# Substitutions in an antibody Fv against a Neisseriales porin

The target was a porin from the bacterial order Neisseriales. Its site combined largely hydrophobic strands with neighbouring loops and included a few charged side chains.

Target sequence: MKHFAIALALAGLAGGAHAADYMFGAGNGTQQITRTPDGFGIGLNLDYLRDDHKGSAGGAGLEFALPLGPLTVAGGGKLMALSPDSGSATAALVGGRASFDVTPKIKLFGQAYYAPSSFASGSVNRVNDYAAGVRWNVVGPLSVEAGYRYFDIRRDNDSRSRKLADGAYLGAGLSF

Starting Fv: VH: QITLKESGPTLVKPTQTLTLTCTVSGFDLTSYTIHWIRQPPGKALEWLGVIIGDDFTLYNAAFMSRLTITKDNSKNQVVLTMNNMDPVDTATYYCARSTHKGYYFDYWGQGTLVTVSS VL: DIQMTQSPSSLSASVGDRVTITCKASQDILIYLAWYQQKPGKAPKLLIYDASTRFTGVPDRFSGSGYGTDFTFTISSLQPEDIATYFCQQYLSVPLTFGQGTKLEIK

Modelled complex:
């Protein structure tokens, strides 16, 4: 009963029609595909990034977003599968994001997610995921984005730590 | 047709609690936010508060200790409760709608004058 | 709290005149400003939002401009039915605040 009700609630929230920003971005040797919720309530976050030389990471999460006029703040968690060239791991990141609509078509955003060692597998003792940037809804659903992404997998042995993102990117996508 | 209508008492004695109900139609109450705004006679409008979703509220700090805003989606109603009324609270009370991100008010109720006197 | 100050407090003009009302915010509110018309005994009606965007069905003679702290509302050719009080409202942050209003009369 409780497990079935919880599963239905999660499936409903995950499959619900929430506003979202979809983005494909590239820069400084990193490619990424993201889905970021943009609206009130619980929304699905999807995140994939790949470094040309150091590996990839991908995952999904849930965020609760609260719009306060032009400001939106959100918090949540995402479960990430980490595939750097220094060995696979998993991590549960927690954090949030904020965005500010400078105009109805131009948005500033920032995010910070973090996993301590207790939320990560193996020798991973910390995961940091930070981003900031600007997104412009050019026409209809079409948007463009420029930002900076920092994604860092720290291990007990620092020589096996990997940065999958640390630099500027340009992206394009859809906003619904 | 989008409508909002305020209902409740028009005369309240000092110290009593005011309860006003905003009944809406023609739009989905889950897709918009409802604000309460009042206008004392001959004065500027004053924003009282907003309910976001089912349970999140923001109140004007000047009234925060005396306000409660609640919502019943099944009845298409938003309810304002304001405790410890005083003659200075005499005003026309409005409910008005906005989107989640744009807190400007495209549709207003007709307003109801609430007089607070002995 | 963001204070909204309008100028002038009242204004008398002839039919066909260009009317200009200003609104000043006590701090930068970007474009998050709306203009309303309120006739006696009636609820306000939205005319302009996002500083310069006309609401659906609002005649072309009404316009708004500005960014930051200084905003202007203009009626390009005053009509008899435009007798009302006009006021601005900021929505950058809560509490939402309103200008004190400009009462417009026809000579």
């Amino acid at each position: 009963m409780k497990h079935f009700a919880i599963a239905l609630a999660l499936a409903g929230l995950a499959g619900g029609a929430h506003a979202a920003d979809y983005m494909f971005g590239a820069g400084n040797g990193t490619q990424q595909i993201t889905r970021t919720p943009d609206g009130f309530g619980i929304g699905l976050n999807l995140d994939y990034l790949r470094d040309d030389h150091k590996g990839s990471a991908g995952g999904a999460g849930l965020e609760f977003a609260l719009p306060l006029g032009p400001l939106t703040v959100a918090g949540g968690g995402k479960l990430m599968a980490l595939s750097p060239d220094s060995g696979s791991a998993t991590a549960a990141l927690v954090g949030g994001r904020a965005s500010f609509d400078v105009t109805p078509k131009i948005k500033l955003f920032g995010q910070a997610y973090y996993a301590p060692s207790s939320f990560a597998s193996g020798s991973v003792n910390r995961v940091n995921d930070y981003a900031a940037g600007v997104r412009w809804n050019v026409v209809g659903p079409l948007s463009v984005e420029a930002g900076y992404r920092y994604f860092d997998i720290r291990r007990d042995n620092d020589s096996r730590s990997r940065k999958l993102a640390d630099g500027a990117y340009l992206g394009a996508g859809l906003s619904f | 047709q989008i409508t909002l209508k305020e209902s409740g008492p028009t005369l309240v004695k000092p110290t009593q609690t005011l309860t006003l109900t905003c009944t809406v139609s023609g739009f989905d109450l889950t897709s918009y936010t409802i604000h309460w705004i009042r206008q004392p006679p001959g004065k500027a409008l004053e924003w009282l508060g907003v309910i976001i979703g089912d349970d999140f509220t923001l109140y004007n700090a000047a009234f925060m200790s005396r306000l409660t805003i609640t919502k019943d989606n099944s009845k298409n109603q938003v309810v304002l409760t304001m405790n410890n009324m005083d003659p200075v609270d005499t005003a026309t009370y409005y409910c008005a709608r906005s989107t989640h991100k744009g807190y400007y008010f495209d549709y207003w109720g007709q307003g109801t004058l609430v007089t607070v006197s002995s | 709290d963001i204070q909204m100050t309008q100028s002038p407090s009242s204004l008398s003009a002839s039919v066909g005149d260009r009317v200009t009302i200003t609104c000043k915010a006590s701090q930068d509110i970007l474009i998050y400003l709306a203009w309303y018309q309120q006739k006696p005994g009636k609820a306000p009606k939205l005319l302009i939002y996002d500083a310069s965007t006309r609401f659906t069905g609002v005649p072309d003679r009404f316009s708004g401009s500005g960014y930051g702290t200084d905003f202007t509302f203009t009626i390009s050719s005053l009509q008899p039915e435009d007798i009302a009080t006009y006021f601005c409202q900021q929505y950058l942050s809560v509490p939402l605040t309103f200008g004190q209003g400009t009462k417009l009369e026809i000579k």

Nothing was measured in a laboratory; structures and outcomes alike were computational predictions. Binder residues carry H: (heavy chain) or L: (light chain), target residues have no prefix, and numbering is sequential along each chain.

In the starting model, H:Ile52, H:Phe56 and H:His100 covered a hydrophobic patch formed by Phe40, Phe64, Leu66 and Pro67, while H:Lys101 paired with Asp38 and Asp101. The light chain met Pro70 and the stretch from Phe100 to Pro104.

## H:H100W and L:L30V

H:H100W with L:L30V made predicted binding far weaker than in the starting design. In CDR-H3, H:His100 had rested against Phe40 and Pro67, and in CDR-L1, L:Leu30 had met Phe100. The candidate could not be placed reliably, so crowding by tryptophan and lost reach with valine remained conjectures.

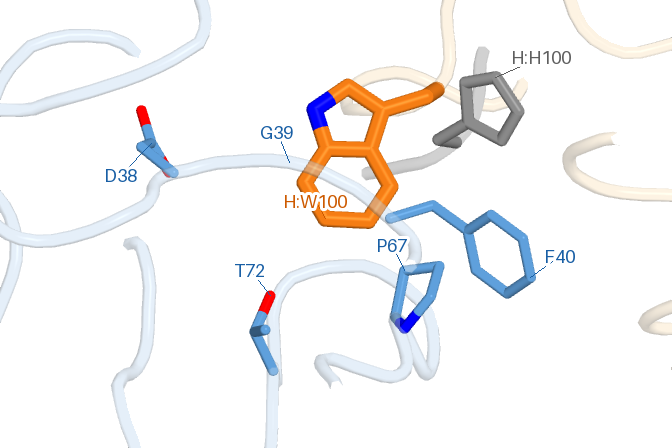
H:H100W near target Phe40 and Pro67, with the old side chain gray, the new one orange and target residues blue. Each close-up shows one of several predicted models, with close polar atoms joined by dashes; the text counts only contacts that most of the models share.

## H:K101D and H:Y103F

Relative to the running best, H:K101D with H:Y103F sharply lowered predicted affinity. Besides its salt bridges, H:Lys101 had hydrogen-bonded to Thr72 and lain near the like-charged Lys107; H:Tyr103 had grazed Pro67, Leu68 and Gly69. No dependable complex emerged. Aspartate would plausibly repel Asp38 and Asp101, although neither CDR-H3 substitution was isolated.

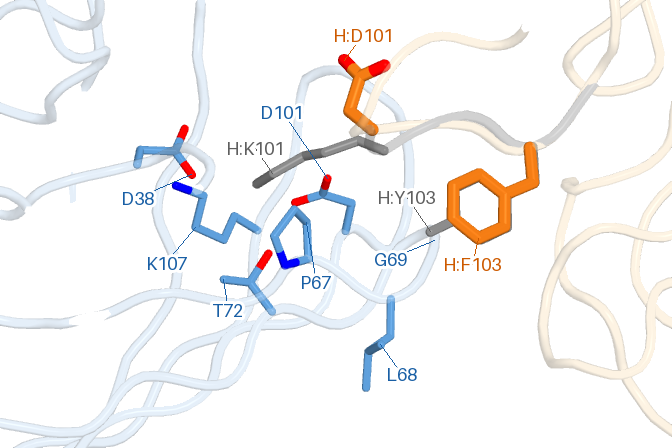
H:K101D and H:Y103F laid onto the earlier pose, near target Asp38, Leu68 and Asp101.

## H:T33Y

In the computational screen, H:T33Y was predicted to weaken binding greatly. H:Thr33, in CDR-H1, had made no persistent target contact, and the position of the candidate bearing the bulkier tyrosine was uncertain. The contacts did not explain the loss.

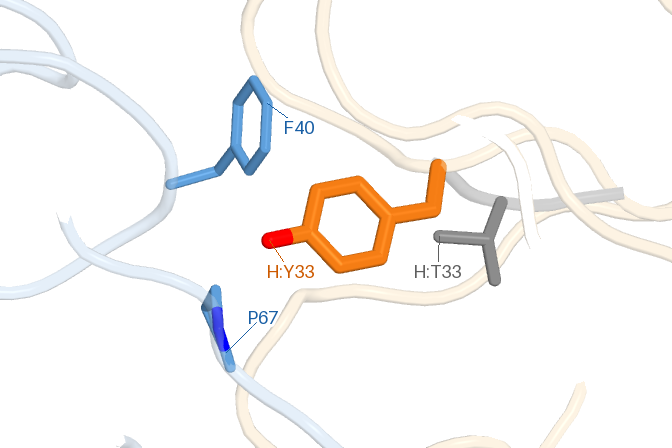
H:T33Y beside target Phe40 and Pro67.

## H:S31G, H:D54S and L:I31V

In the variant carrying H:S31G, H:D54S and L:I31V, predicted recognition of the target was better. Neither heavy-chain position, in CDR-H1 and CDR-H2 respectively, engaged the target steadily before or after. In CDR-L1, L:Ile31 had lain against Thr103 and Pro104, whereas the shorter valine only brushed Pro104. These contacts offered no reason for the gain. All three substitutions entered the running best.

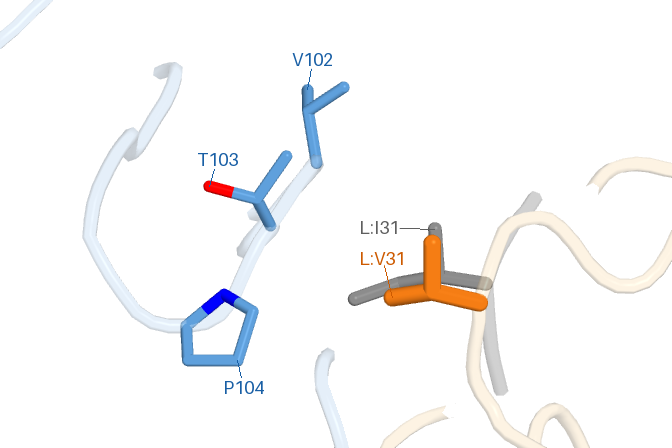
L:I31V beside target Val102, Thr103 and Pro104.

## H:I52T and H:Y103W

Within the binding loops, H:I52T with H:Y103W strongly disfavored predicted binding. H:Ile52, in CDR-H2, had contacted Phe40, while H:Tyr103 had skimmed Pro67 to Gly69. A smaller, polar threonine might suit the aromatic ring poorly, but the candidate gave no trustworthy structure, and this pairing could not separate the two effects.

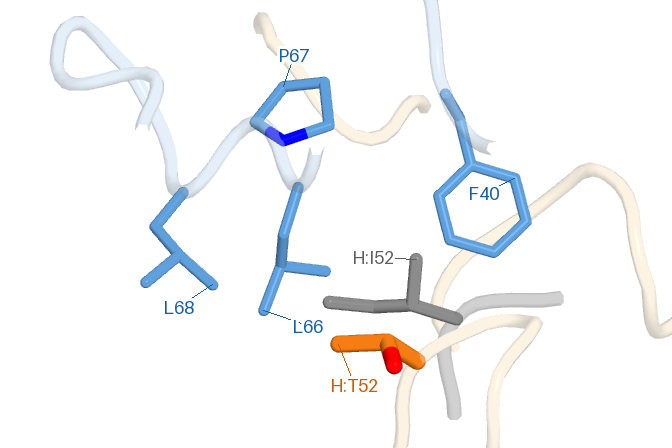
H:I52T among target Phe40, Leu66, Pro67 and Leu68.

## H:F56G and H:Y103W

For H:F56G with H:Y103W, the computed verdict was highly detrimental. Glycine removed the CDR-H2 ring that had covered Leu66, leaving no stable contact there. Tryptophan settled against Leu68 and Gly69, which tyrosine had hardly reached. Lost hydrophobic contact or a more flexible loop may have outweighed that closer fit.

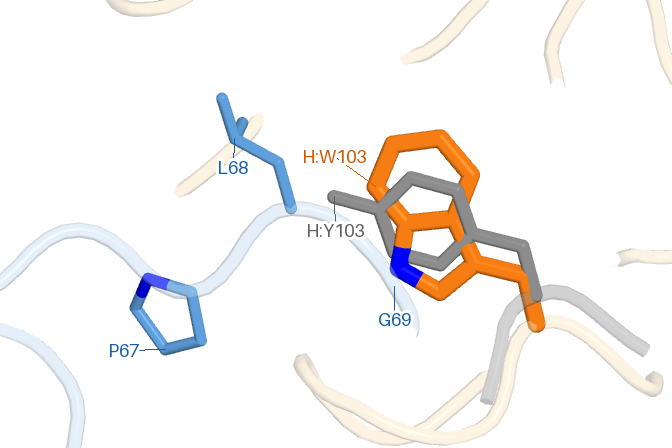
H:Y103W beside target Pro67, Leu68 and Gly69.

## H:K101Y, H:D106E and L:V31I

Together, H:K101Y, H:D106E and L:V31I made predicted binding much weaker, and no credible arrangement was obtained. H:Asp106, in CDR-H3, had lacked lasting target contact, and L:V31I restored the starting residue near Pro104. Suspicion therefore fell, without proof, on the neutral tyrosine, which could not replace lysine's salt bridges.

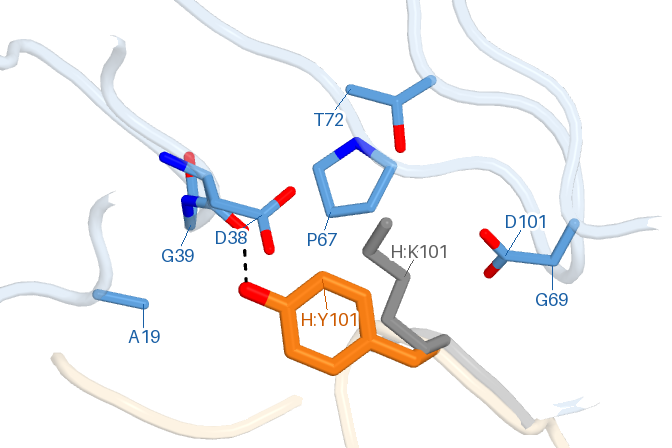
H:K101Y near target Asp38, Thr72 and Asp101.

## H:K101R, L:Y32P and L:L92Q

Relative to the running best, H:K101R with L:Y32P and L:L92Q greatly lowered expected affinity. L:Tyr32, in CDR-L1, had contacted Pro70 and Asp101 and hydrogen-bonded to the latter's backbone, a bond proline's side chain could not make. Arginine kept lysine's charge but changed its shape, and glutamine added polarity where L:Leu92 had brushed Pro70 and Phe100. With the complex unresolved, any of these could have contributed.

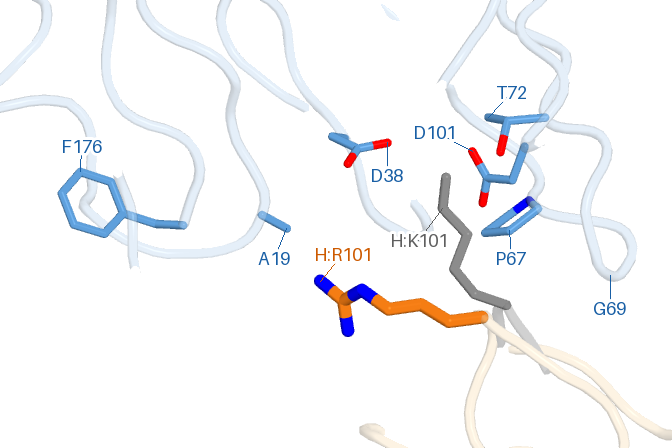
H:K101R laid onto the earlier pose, near target Asp38, Thr72 and Asp101.

## H:T33Y on the updated background

Screened again, H:T33Y was predicted to weaken binding severely. Unlike threonine, the tyrosine reached Phe40. H:His100 exchanged its contact with Phe40 for one with Gly39, H:Tyr103 gained a hydrogen bond to the Pro67 backbone, and H:Lys101 no longer lay close to Lys107. Tyrosine may have displaced histidine from Phe40, although these mixed changes did not clearly account for so large a loss.

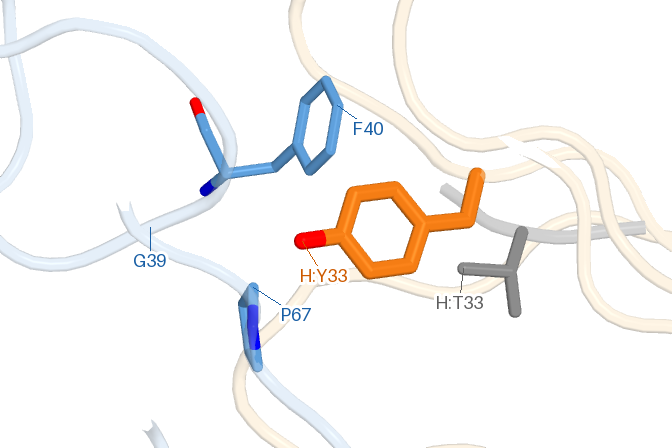
H:T33Y beside target Gly39, Phe40 and Pro67.

## H:Y103W

In the H:Y103W variant, modelled recognition was better. Tyrosine's glancing contact gave way to packing against Leu68 and Gly69, probably because the larger indole could reach the leucine and the exposed glycine backbone. The substitution joined the running best. Its benefit alone implicated H:I52T and H:F56G in the earlier paired losses.

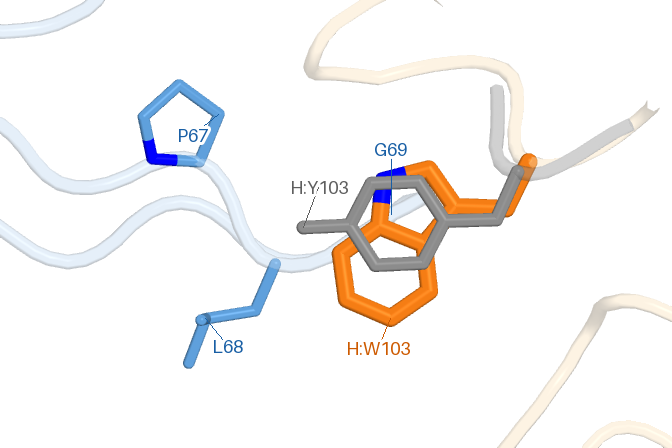
H:Y103W with target Pro67, Leu68 and Gly69.

## L:L92V

Within CDR-L3, L:L92V had an essentially neutral influence on predicted binding. Leucine had leaned on Phe100, whereas valine only skirted Pro70 and Phe100, and a backbone hydrogen bond between H:His100 and Gly69 disappeared. The interface apparently tolerated both changes. The running best kept leucine.

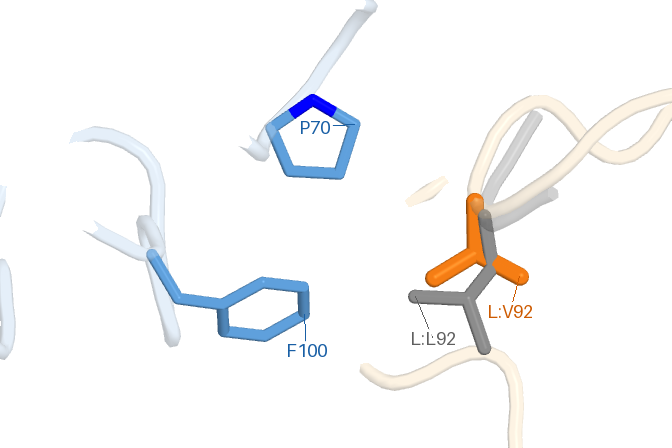
L:L92V near target Pro70 and Phe100.

## H:W103S, L:Y91T and L:L92V

For H:W103S with L:Y91T and L:L92V, the computed verdict was strongly detrimental. Serine gave up tryptophan's contact with Leu68 and scarcely reached Gly69. In CDR-L3, L:Y91T traded a faint contact with Pro70 for one with Gly69, and L:Val92 sat against Pro70 instead of Phe100. H:His100 again lost its bond to Gly69. Since L:L92V alone was neutral, removing one or both aromatic side chains was the likelier cause.

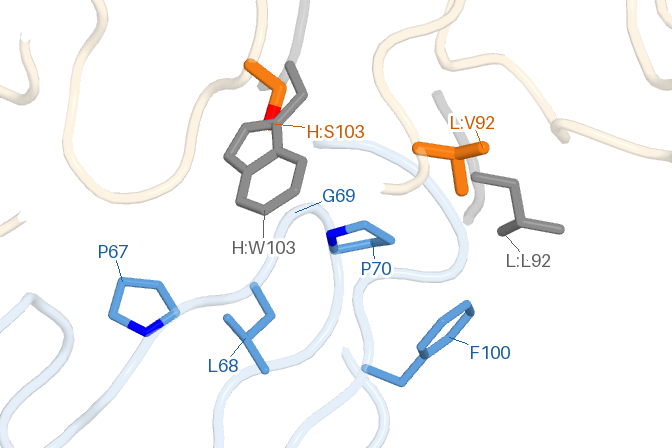
L:L92V and H:W103S near target Leu68, Gly69, Pro70 and Phe100.

## H:I52W, L:L30Y and L:D50W

Combining H:I52W, L:L30Y and L:D50W made predicted binding far weaker. H:Ile52 had fitted against Phe40 and Leu66, and L:Leu30 against Phe100 and Val102, while L:Asp50 in CDR-L2 had just reached Pro104. Three large aromatics may have overfilled the interface, but no reliable geometry was available to show this.

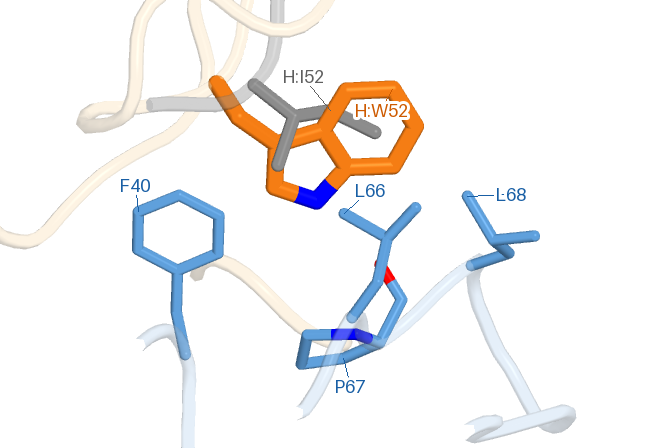
H:I52W laid onto the earlier pose, near target Phe40, Leu66 and Leu68.

## H:T33Y and H:G53M

Relative to the running best, H:T33Y with H:G53M raised predicted affinity, and both were carried forward. Where threonine had made no steady contact, H:Tyr33 met Phe40 and hydrogen-bonded to the Pro67 backbone. In CDR-H2, H:Gly53 had only grazed Phe40, but methionine extended onto Phe64 and Leu66. H:Ile52 exchanged Phe40 for Leu68.

The flexible, nonpolar methionine plausibly suited this patch and helped accommodate tyrosine. However, it was never tested alone, and H:Trp103 had also been added since the earlier H:T33Y candidates.

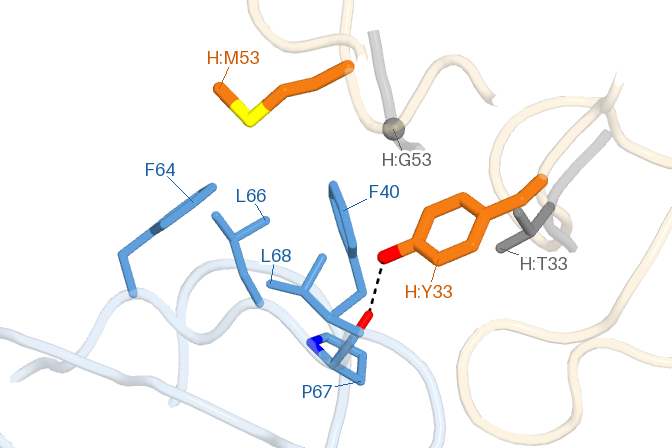
H:T33Y and H:G53M among target Phe40, Phe64, Leu66 and Pro67.

## H:Y33E and H:H100Y

In the screen, H:Y33E with H:H100Y was predicted to weaken binding greatly. Both original residues had contacted Phe40 and Pro67, and H:His100 had shared a backbone hydrogen bond with Gly69. The candidate's placement was uncertain. Glutamate may have brought an unpaired charge to a hydrophobic patch, and tyrosine may have been too long for histidine's space.

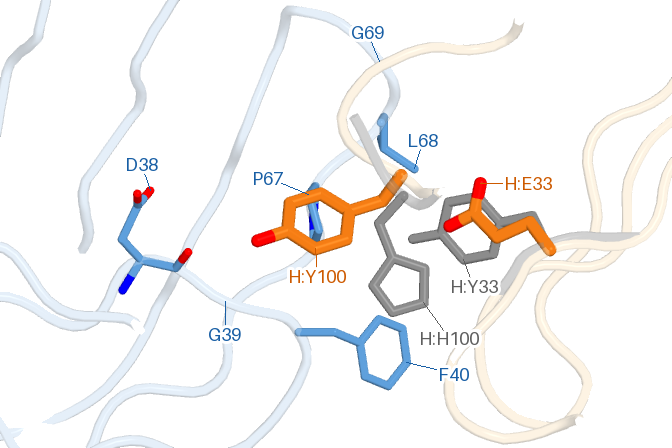
H:H100Y and H:Y33E laid onto the earlier pose, near target Phe40, Pro67 and Gly69.

## H:K101Y, H:W103S and L:L30I

In the variant with H:K101Y, H:W103S and L:L30I, predicted recognition was far poorer. The substitutions removed the charge paired with Asp38, deleted the indole over Leu68 and Gly69, and altered the branching beside Phe100 and Val102. The first two seemed more disruptive chemically, but no convincing complex was obtained and none was isolated.

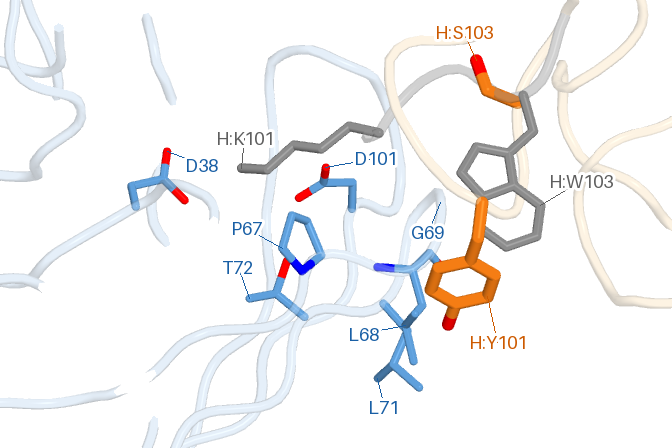
H:K101Y and H:W103S laid onto the earlier pose, near target Asp38, Leu68 and Gly69.

## Final design and target preferences

The overall best carried H:S31G, H:T33Y, H:G53M, H:D54S, H:Y103W and L:I31V. Its interface was modelled confidently, and its predicted binding was far better than that of the starting Fv.

Final Fv: VH: QITLKESGPTLVKPTQTLTLTCTVSGFDLTGYYIHWIRQPPGKALEWLGVIIMSDFTLYNAAFMSRLTITKDNSKNQVVLTMNNMDPVDTATYYCARSTHKGWYFDYWGQGTLVTVSS VL: DIQMTQSPSSLSASVGDRVTITCKASQDILVYLAWYQQKPGKAPKLLIYDASTRFTGVPDRFSGSGYGTDFTFTISSLQPEDIATYFCQQYLSVPLTFGQGTKLEIK

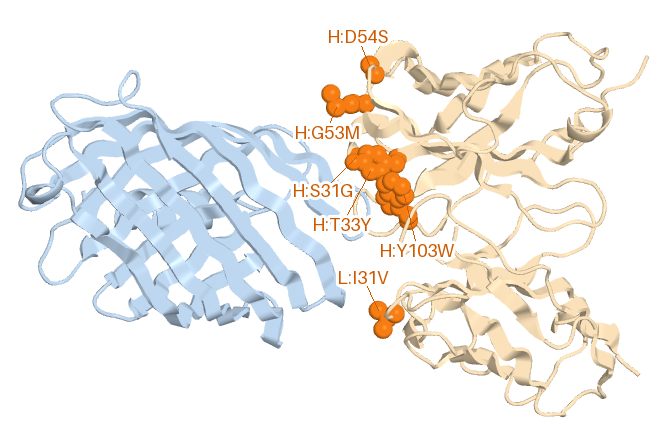
The final complex, with the target pale blue, the binder pale orange and side chains differing from the start as orange spheres.

The predictions favored broad nonpolar coverage of Phe40 and the stretch from Phe64 to Gly69. This came from aliphatic side chains at H:Ile52 and H:Met53, rings at H:Phe56 and H:His100, and a large aromatic at H:Trp103, the only individually demonstrated gain. H:Tyr33 added contact with Phe40 and a bond to the Pro67 backbone, but was favored only alongside H:Met53 and H:Trp103. Around this core, the preferred designs kept the positive H:Lys101 facing Asp38, L:Tyr32 at Pro70 and the Asp101 backbone, and L:Leu30 and L:Leu92 near Phe100, with valine tolerated in place of L:Leu92.

The predictions disfavored H:T33Y alone, as well as candidates that replaced H:Lys101, enlarged H:His100, made H:Ile52 polar or bulky, or stripped the rings from H:Phe56, H:Trp103 or L:Tyr32. Because those candidates each carried several substitutions, the warnings about their individual positions remained inferences.